# Substitutions in a minibinder against a Borrelia DUF3996 domain-containing protein

Target sequence: METKSNPYSFAAGIGTGNPLVNILISIPYIDIDFGYGGFLHFKSENFHPYILIGIDLIFKQQIGNSLIVGGGFGIGADWSQANLTAPGTTKPSPYERIGIATRLPISIEYKIIKNLSLGLKICSTVGSTIFLTKPKIVFEGMRFKFFAIGFIRVFM

Starting minibinder, 67 residues: GKKFLIIIIKPDGDFTIAIVEEDEIEFALQAIDSDAKEAYYNPEDNYLYMKDKDGNEKKVFVELKEL

Here is the predicted structure of the unmutated complex.
């Protein structure tokens, strides 16, 4: 069974899952993931945007002609809004929630044809978030979050 | 003031472990789902039960322990 490191020099893709909508950019050793979860919030009374960026150092191996597996570690940041009643207040206000996390990505891809793959990326994260509330910022503490993205990718 | 260990486990696998002040507990529970119109915490099973405006229900595990 043959293996090959860095099976493509550039790839771009789209995916869905958690986060809901994703754009995936890849070069050797690096994945950059842009996630958006705002579509779930369109069904609520309040608009709740969710934006994620992740940057992964990721080591990919092609096994045989079709299978690509990857693993690594990375860092991510997220931003969202929610209408919440801050401690010491009586009315809901829109507050920003900002997070930073370390990431442990794992991926598997199958080449449908030589320039196109389908795949799954799972990312375990641990980090912390803050709410930019007034008069006092609220720290959310240690947060563990799991992302799972099914994707299609075009590469060269 | 009093400090609490809060553990929140959502059905999608997202979870939080934090130390909060007593006056931050209600805010932390609201932050689980800011769209909920009704919420009830059952200390016997440690679930926060929530309803939206359409009557759709969900539950989230919440453990609170005074430190």
């Amino acid at each position: 069974m043959e293996t090959k490191s860095n099976p493509y020099s550039f790839a771009a893709g789209i995916g869905t899952g958690n986060p809901l909508v994703n754009i995936l950019i890849s070069i050797p050793y690096i994945d950059i993931d842009f996630g958006y979860g705002g579509f779930l919030h369109f069904k609520s009374e309040n608009f709740h945007p969710y934006i994620l960026i992740g940057i992964d150092l990721i080591f990919k191996q092609q096994i045989g002609n079709s299978l690509i597996v990857g693993g690594g570690f990375g860092i991510g940041a997220d931003w969202s809004q929610a209408n919440l009643t801050a401690p010491g207040t009586t009315k809901p206000s829109p507050y920003e929630r900002i997070g930073i996390a370390t990431r442990l990505p794992i991926s598997i891809e199958y080449k449908i044809i030589k320039n196109l793959s389908l795949g799954l990326k799972i990312c375990s994260t641990v980090g912390s978030t803050i709410f930019l509330t007034k008069p006092k910022i609220v720290f959310e503490g240690m947060r563990f979050k799991f992302f799972a993205i099914g994707f299609i990718r075009v590469f060269m | 003031g009093k400090k609490f260990l809060i553990i929140i486990i959502k059905p999608d696998g997202d979870f939080t472990i934090a130390i909060v002040e007593e006056d931050e507990i209600e805010f932390a529970l609201q932050a689980i789902d800011s769209d909920a119109k009704e919420a009830y915490y059952n200390p016997e099973d440690n679930y926060l039960y929530m309803k939206d405006k359409d009557g759709n229900e969900k539950k989230v595990f919440v453990e609170l322990k005074e430190l």

The site had two main parts. The binder's second strand paired with a target strand, its Phe15 and Ile17 forming backbone hydrogen bonds to target Phe144 and Met142. The binder's first helix laid Phe27 against a largely nonpolar target patch comprising Leu84 through Pro87, Phe131, Thr133 and Val138.

All structures and binding effects were computed, not measured. Each round altered the incumbent, the best design so far, and substitutions were carried forward only when the variant outranked it.

## Round 1: A18L/D35K

The pair A18L/D35K ranked worse than the starting design. Binder Ala18 had grazed target Glu140 and Gly141, while Asp35, in a binder loop, had hydrogen-bonded to target Ser44 and His48. The variant could not be placed reliably, so crowding and lost hydrogen bonds remained only possible causes.

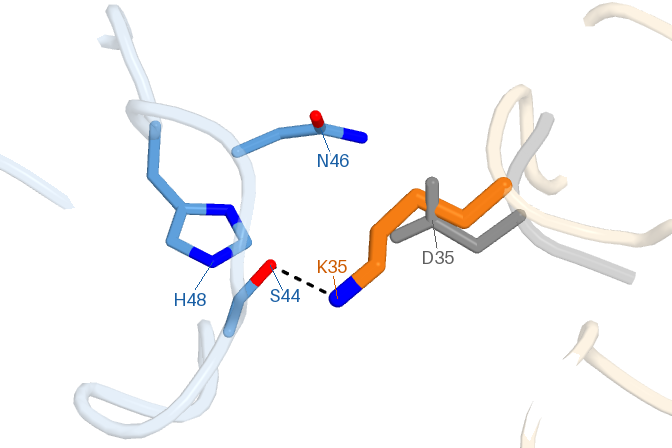
D35K near target Ser44, Asn46 and His48, with the old side chain gray, the new one orange and target residues blue. Dashes in these pictures mark polar contacts in a single prediction; some don't hold up in repeat predictions, and the text doesn't count them.

## Round 2: F15Y/A31L

F15Y/A31L was predicted to diminish binding. Binder Phe15 had rested against target Phe144, and binder Ala31 against target Phe131. These nonpolar contacts may have lacked room for a hydroxyl or a larger side chain, but no dependable complex emerged to show it.

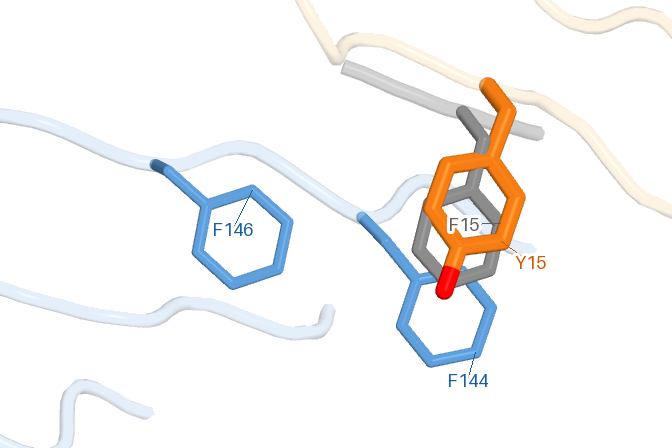
F15Y beside target Phe144 and Phe146.

## Round 3: T16D/I17E

Introducing T16D/I17E was expected to hurt. The binder's pairing strand acquired two carboxylates, and its position became uncertain. Binder Thr16 had lain near target Glu140, making charge repulsion plausible; aspartate is also a poor strand former.

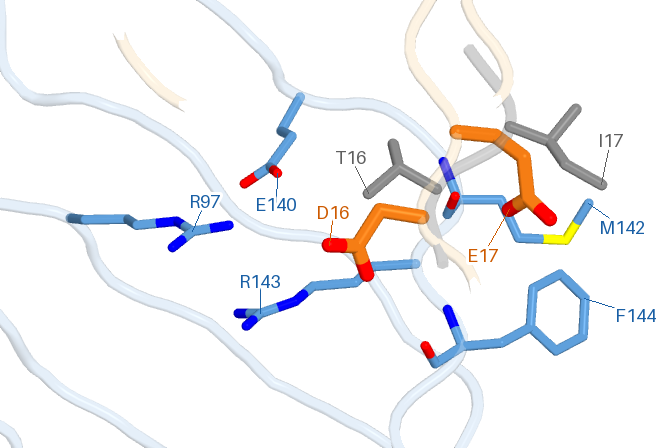
T16D/I17E laid onto the earlier design's pose, near target Glu140, Met142 and Arg143.

## Round 4: A28H

A28H ranked far better and became the incumbent. Ala28, on the binder's first helix, had made no consistent contact. Histidine reached target Val138 and Glu140 and hydrogen-bonded to the backbone of target Phe139. Its ring offers both a packing surface and polar nitrogens, which probably suited this exposed stretch of strand. Elsewhere, binder Asp23 gained a salt bridge to target Lys136, while binder Asp14 lost one to target Arg143.

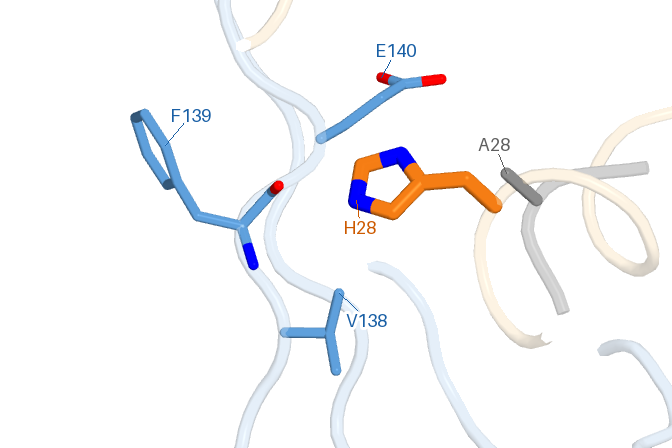
A28H with target Val138, Phe139 and Glu140.

## Round 5: H28N/S34Y

H28N/S34Y was predicted to be strongly deleterious. It removed the binder's new histidine along with loop residue Ser34, which had nestled against target Ala82 and Asn83 and bonded to the latter's backbone. Tyrosine may have been too bulky there, although the variant had no trustworthy placement.

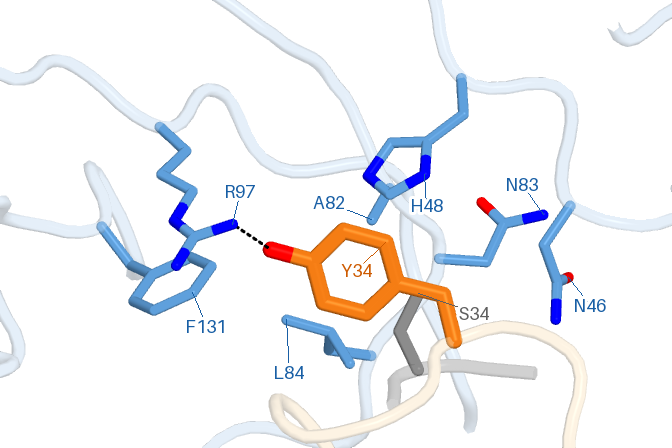
S34Y amid target Ala82, Asn83 and Leu84.

## Round 6: T16L/Q30T

With T16L/Q30T, the design ranked far worse. Binder Thr16 had contacted target Glu140 and Arg143, and binder Gln30 had lain on target Leu84 and Thr85, bonding to the Thr85 backbone. The new arrangement was unresolved. Threonine may have been too short for that bond, and leucine lacks the beta-branching that favors strands.

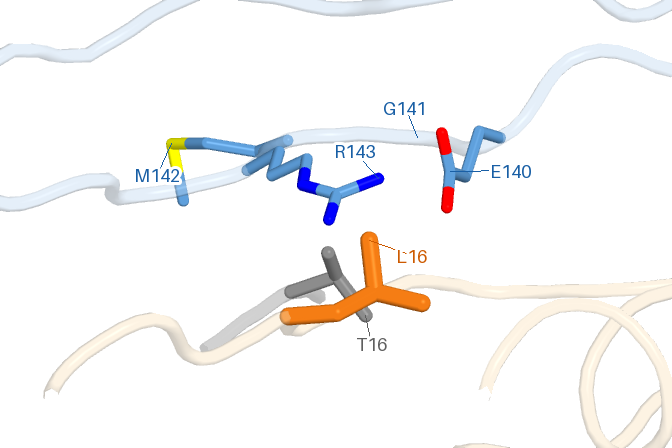
T16L near target Glu140 and Arg143.

## Round 7: F15V/D35W

F15V/D35W was predicted to be damaging. Binder Val15 kept the backbone pairing with target Phe144 but did not reach target Phe146. Binder Trp35 exchanged a hydrogen bond to target His48 for wider packing that extended to target Gln81, Ala82 and Asn83. The added surface apparently did not offset the losses, which included binder Asp14's bond to the target Phe146 backbone.

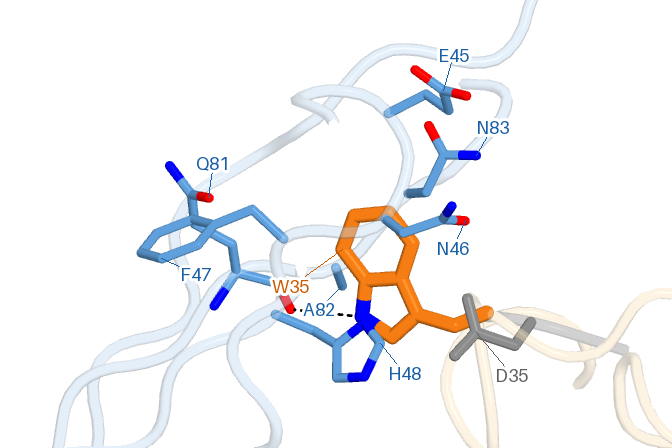
D35W with target His48, Gln81, Ala82 and Asn83.

## Round 8: E21N/H28N

The E21N/H28N variant ranked worse. Binder Glu21 had only brushed target Lys136, so the larger change in contacts came at binder position 28. Asparagine there reproduced neither histidine's packing on target Val138 nor its backbone hydrogen bond, suggesting that polarity alone was insufficient.

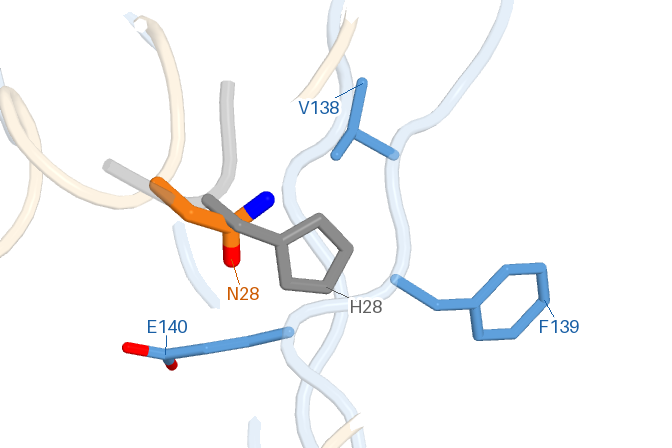
H28N beside target Val138, Phe139 and Glu140.

## Round 9: F15Y/D23L

Together, F15Y/D23L were expected to hurt binding. Binder Tyr15 retained target Phe144 but lost Phe146. On the binder helix, Leu23 gave up the salt bridge to target Lys136 for a glancing contact with target Pro87. Either loss could have contributed.

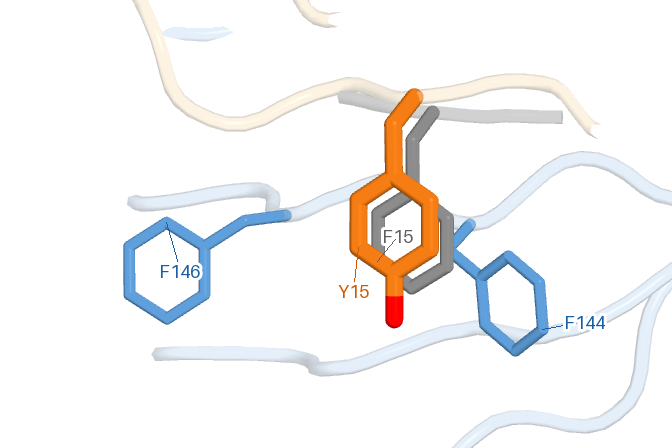
F15Y with target Phe144 and Phe146.

## Round 10: D14E/F15I

D14E/F15I was predicted to boost binding, and both substitutions were kept. The longer binder Glu14 formed salt bridges with target Arg97 as well as Lys145 and lay against target Arg143, probably a better match for this basic cluster. Binder Ile15 preserved the pairing and packing with target Phe144. Both positions lost contact with target Phe146, and the salt bridges to target Lys136 disappeared, so neither feature seemed essential.

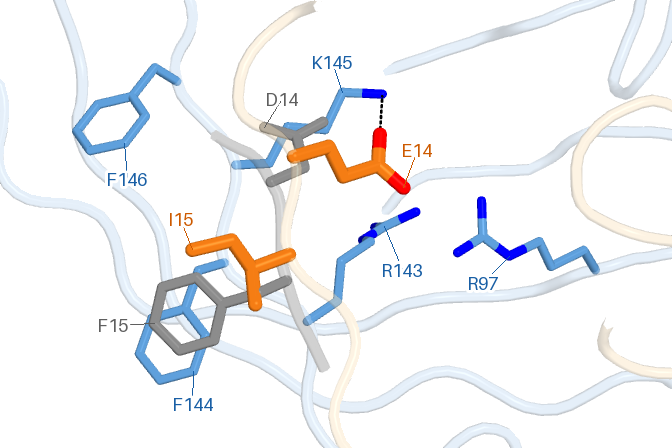
D14E/F15I among target Arg97, Arg143, Phe144 and Lys145.

## Round 11: A31Q/D35A

A31Q/D35A was predicted to be neutral, and the incumbent stood. Binder Gln31 kept alanine's contacts with target Leu84 and Phe131, adding target Phe47 and a backbone hydrogen bond with target Asn46. Binder Asp35 was by now marginal to the interface, as was its replacement. The extra contacts brought no evident net benefit.

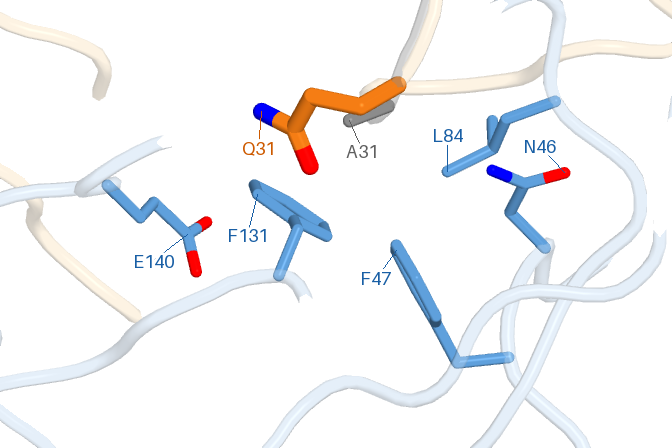
A31Q near target Asn46, Phe47, Leu84 and Phe131.

## Round 12: T16I/A18G

T16I/A18G ranked better and supplied the next incumbent. Binder Thr16 had only skimmed the target in the preceding complex, whereas Ile16 settled against target Glu140. Isoleucine may have helped by adding nonpolar surface while retaining beta-branching. Binder Gly18 stayed as lightly engaged as alanine, and binder Glu24 gained contacts with target Pro87 and Val138. Neither substitution could be credited alone.

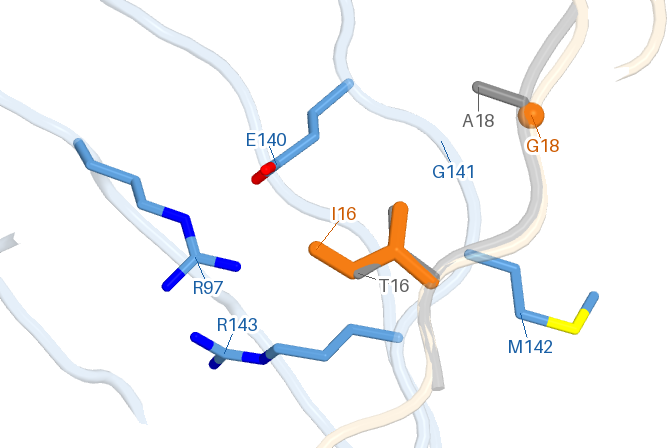
T16I/A18G along target Glu140, Gly141, Met142 and Arg143.

## Round 13: E14M/I15L

E14M/I15L was predicted to diminish binding sharply. Binder Met14 lay against target Arg143 and Lys145 but, being uncharged, lost both of glutamate's salt bridges. Binder Leu15 made the same contacts as isoleucine. The missing charge was therefore the likelier cause, though it was not tested separately.

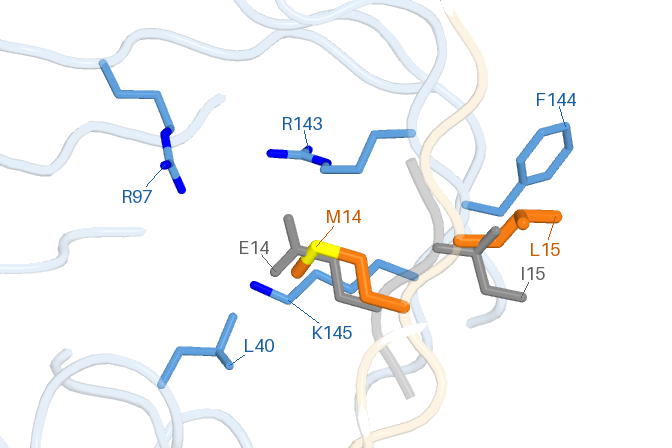
E14M/I15L with target Arg97, Arg143, Phe144 and Lys145.

## Round 14: F27W/I32S

The combination F27W/I32S ranked far worse. Binder Trp27 reached target Tyr95 but lost target Thr85 and Phe131, suggesting that the larger ring sat differently in the patch. Binder position 32 had no stable target contact before or after, although serine there might have weakened the binder's own helix.

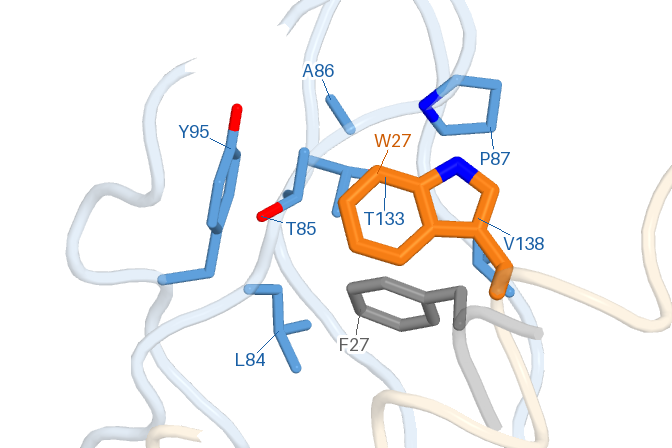
F27W against target Leu84, Pro87, Tyr95 and Val138.

## Round 15: I15T

I15T was predicted to be tolerated, ranking about level with the incumbent, and was not adopted. Binder Thr15 maintained both the backbone bond and the packing with target Phe144. A similar branched shape apparently sufficed despite the added hydroxyl.

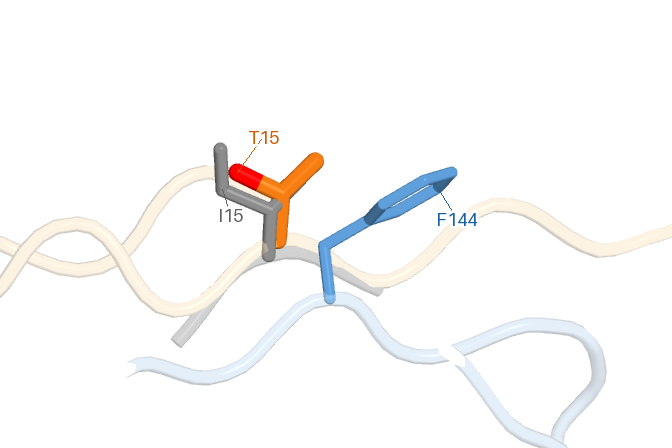
I15T beside target Phe144.

## Round 16: H28E/Q30S

H28E/Q30S was expected to hurt considerably. Binder Glu28 lost histidine's packing on target Val138 and brought a negative charge near target Glu140. The short binder Ser30 scarcely reached target Leu84 and no longer bonded to the Thr85 backbone. Both changes plausibly loosened the helix's hold, despite a new salt bridge between binder Lys53 and target Glu45.

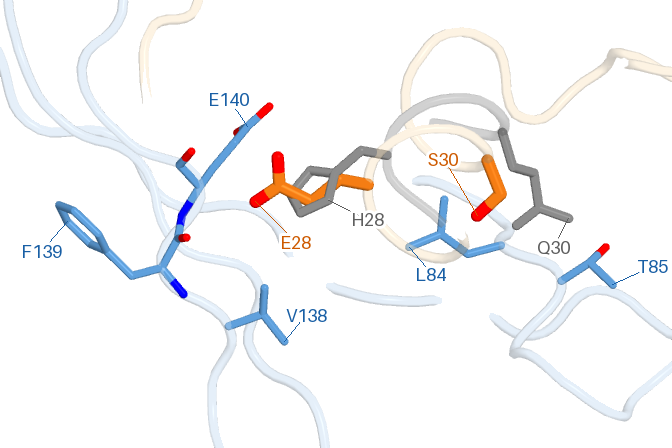
H28E/Q30S near target Leu84, Thr85, Val138 and Glu140.

## Round 17: I16W

On its own, I16W was predicted to be highly damaging. Binder Trp16 kept contact with target Glu140 and added Arg143, while binder Glu24 lost target Val138. These modest shifts did not explain so large a decline; excess bulk or lost beta-branching may have disturbed the strand pairing.

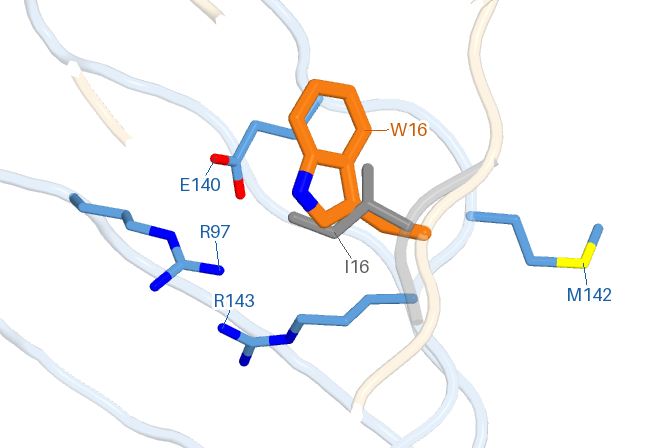
I16W with target Arg97, Glu140, Met142 and Arg143.

## The resulting design and the target's preferences

The best design came from round 12. It carried D14E/F15I/T16I/A18G/A28H and ranked far better than the start, with a confidently predicted interface.

Final sequence: GKKFLIIIIKPDGEIIIGIVEEDEIEFHLQAIDSDAKEAYYNPEDNYLYMKDKDGNEKKVFVELKEL

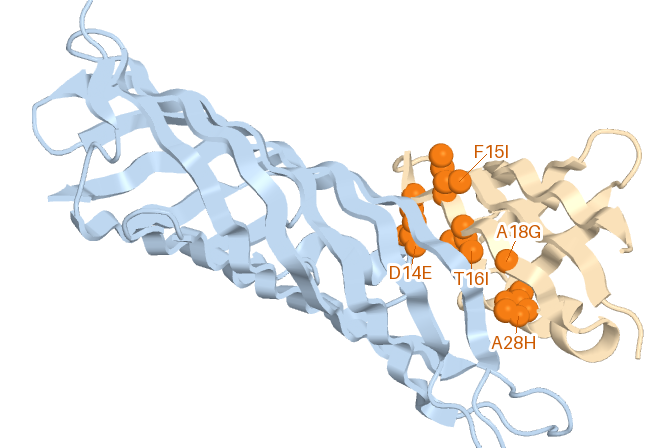
The whole final complex, with the target pale blue, the binder pale orange and side chains that differ from the start as orange spheres.

The predictions favored a binder strand paired through positions 15 and 17 with target Phe144 and Met142. Along it, they favored glutamate at 14, reaching target Arg97 and Lys145, isoleucine or threonine at 15, and isoleucine at 16 together with glycine at 18. On the binder helix, the best design used Phe27 to cover the nonpolar patch, His28 against target Val138, Gln30 to bond to the target Thr85 backbone, and Ala31 against target Leu84 and Phe131. Histidine at 28 was the only gain traced to a single substitution.

The clearest thing to avoid was tryptophan at binder position 16. With less certainty, because they were tested in pairs, the predictions also disfavored removing the charge at 14, placing acids at 16 and 17, enlarging the ring at 27, replacing His28 with asparagine or glutamate, and shortening Gln30.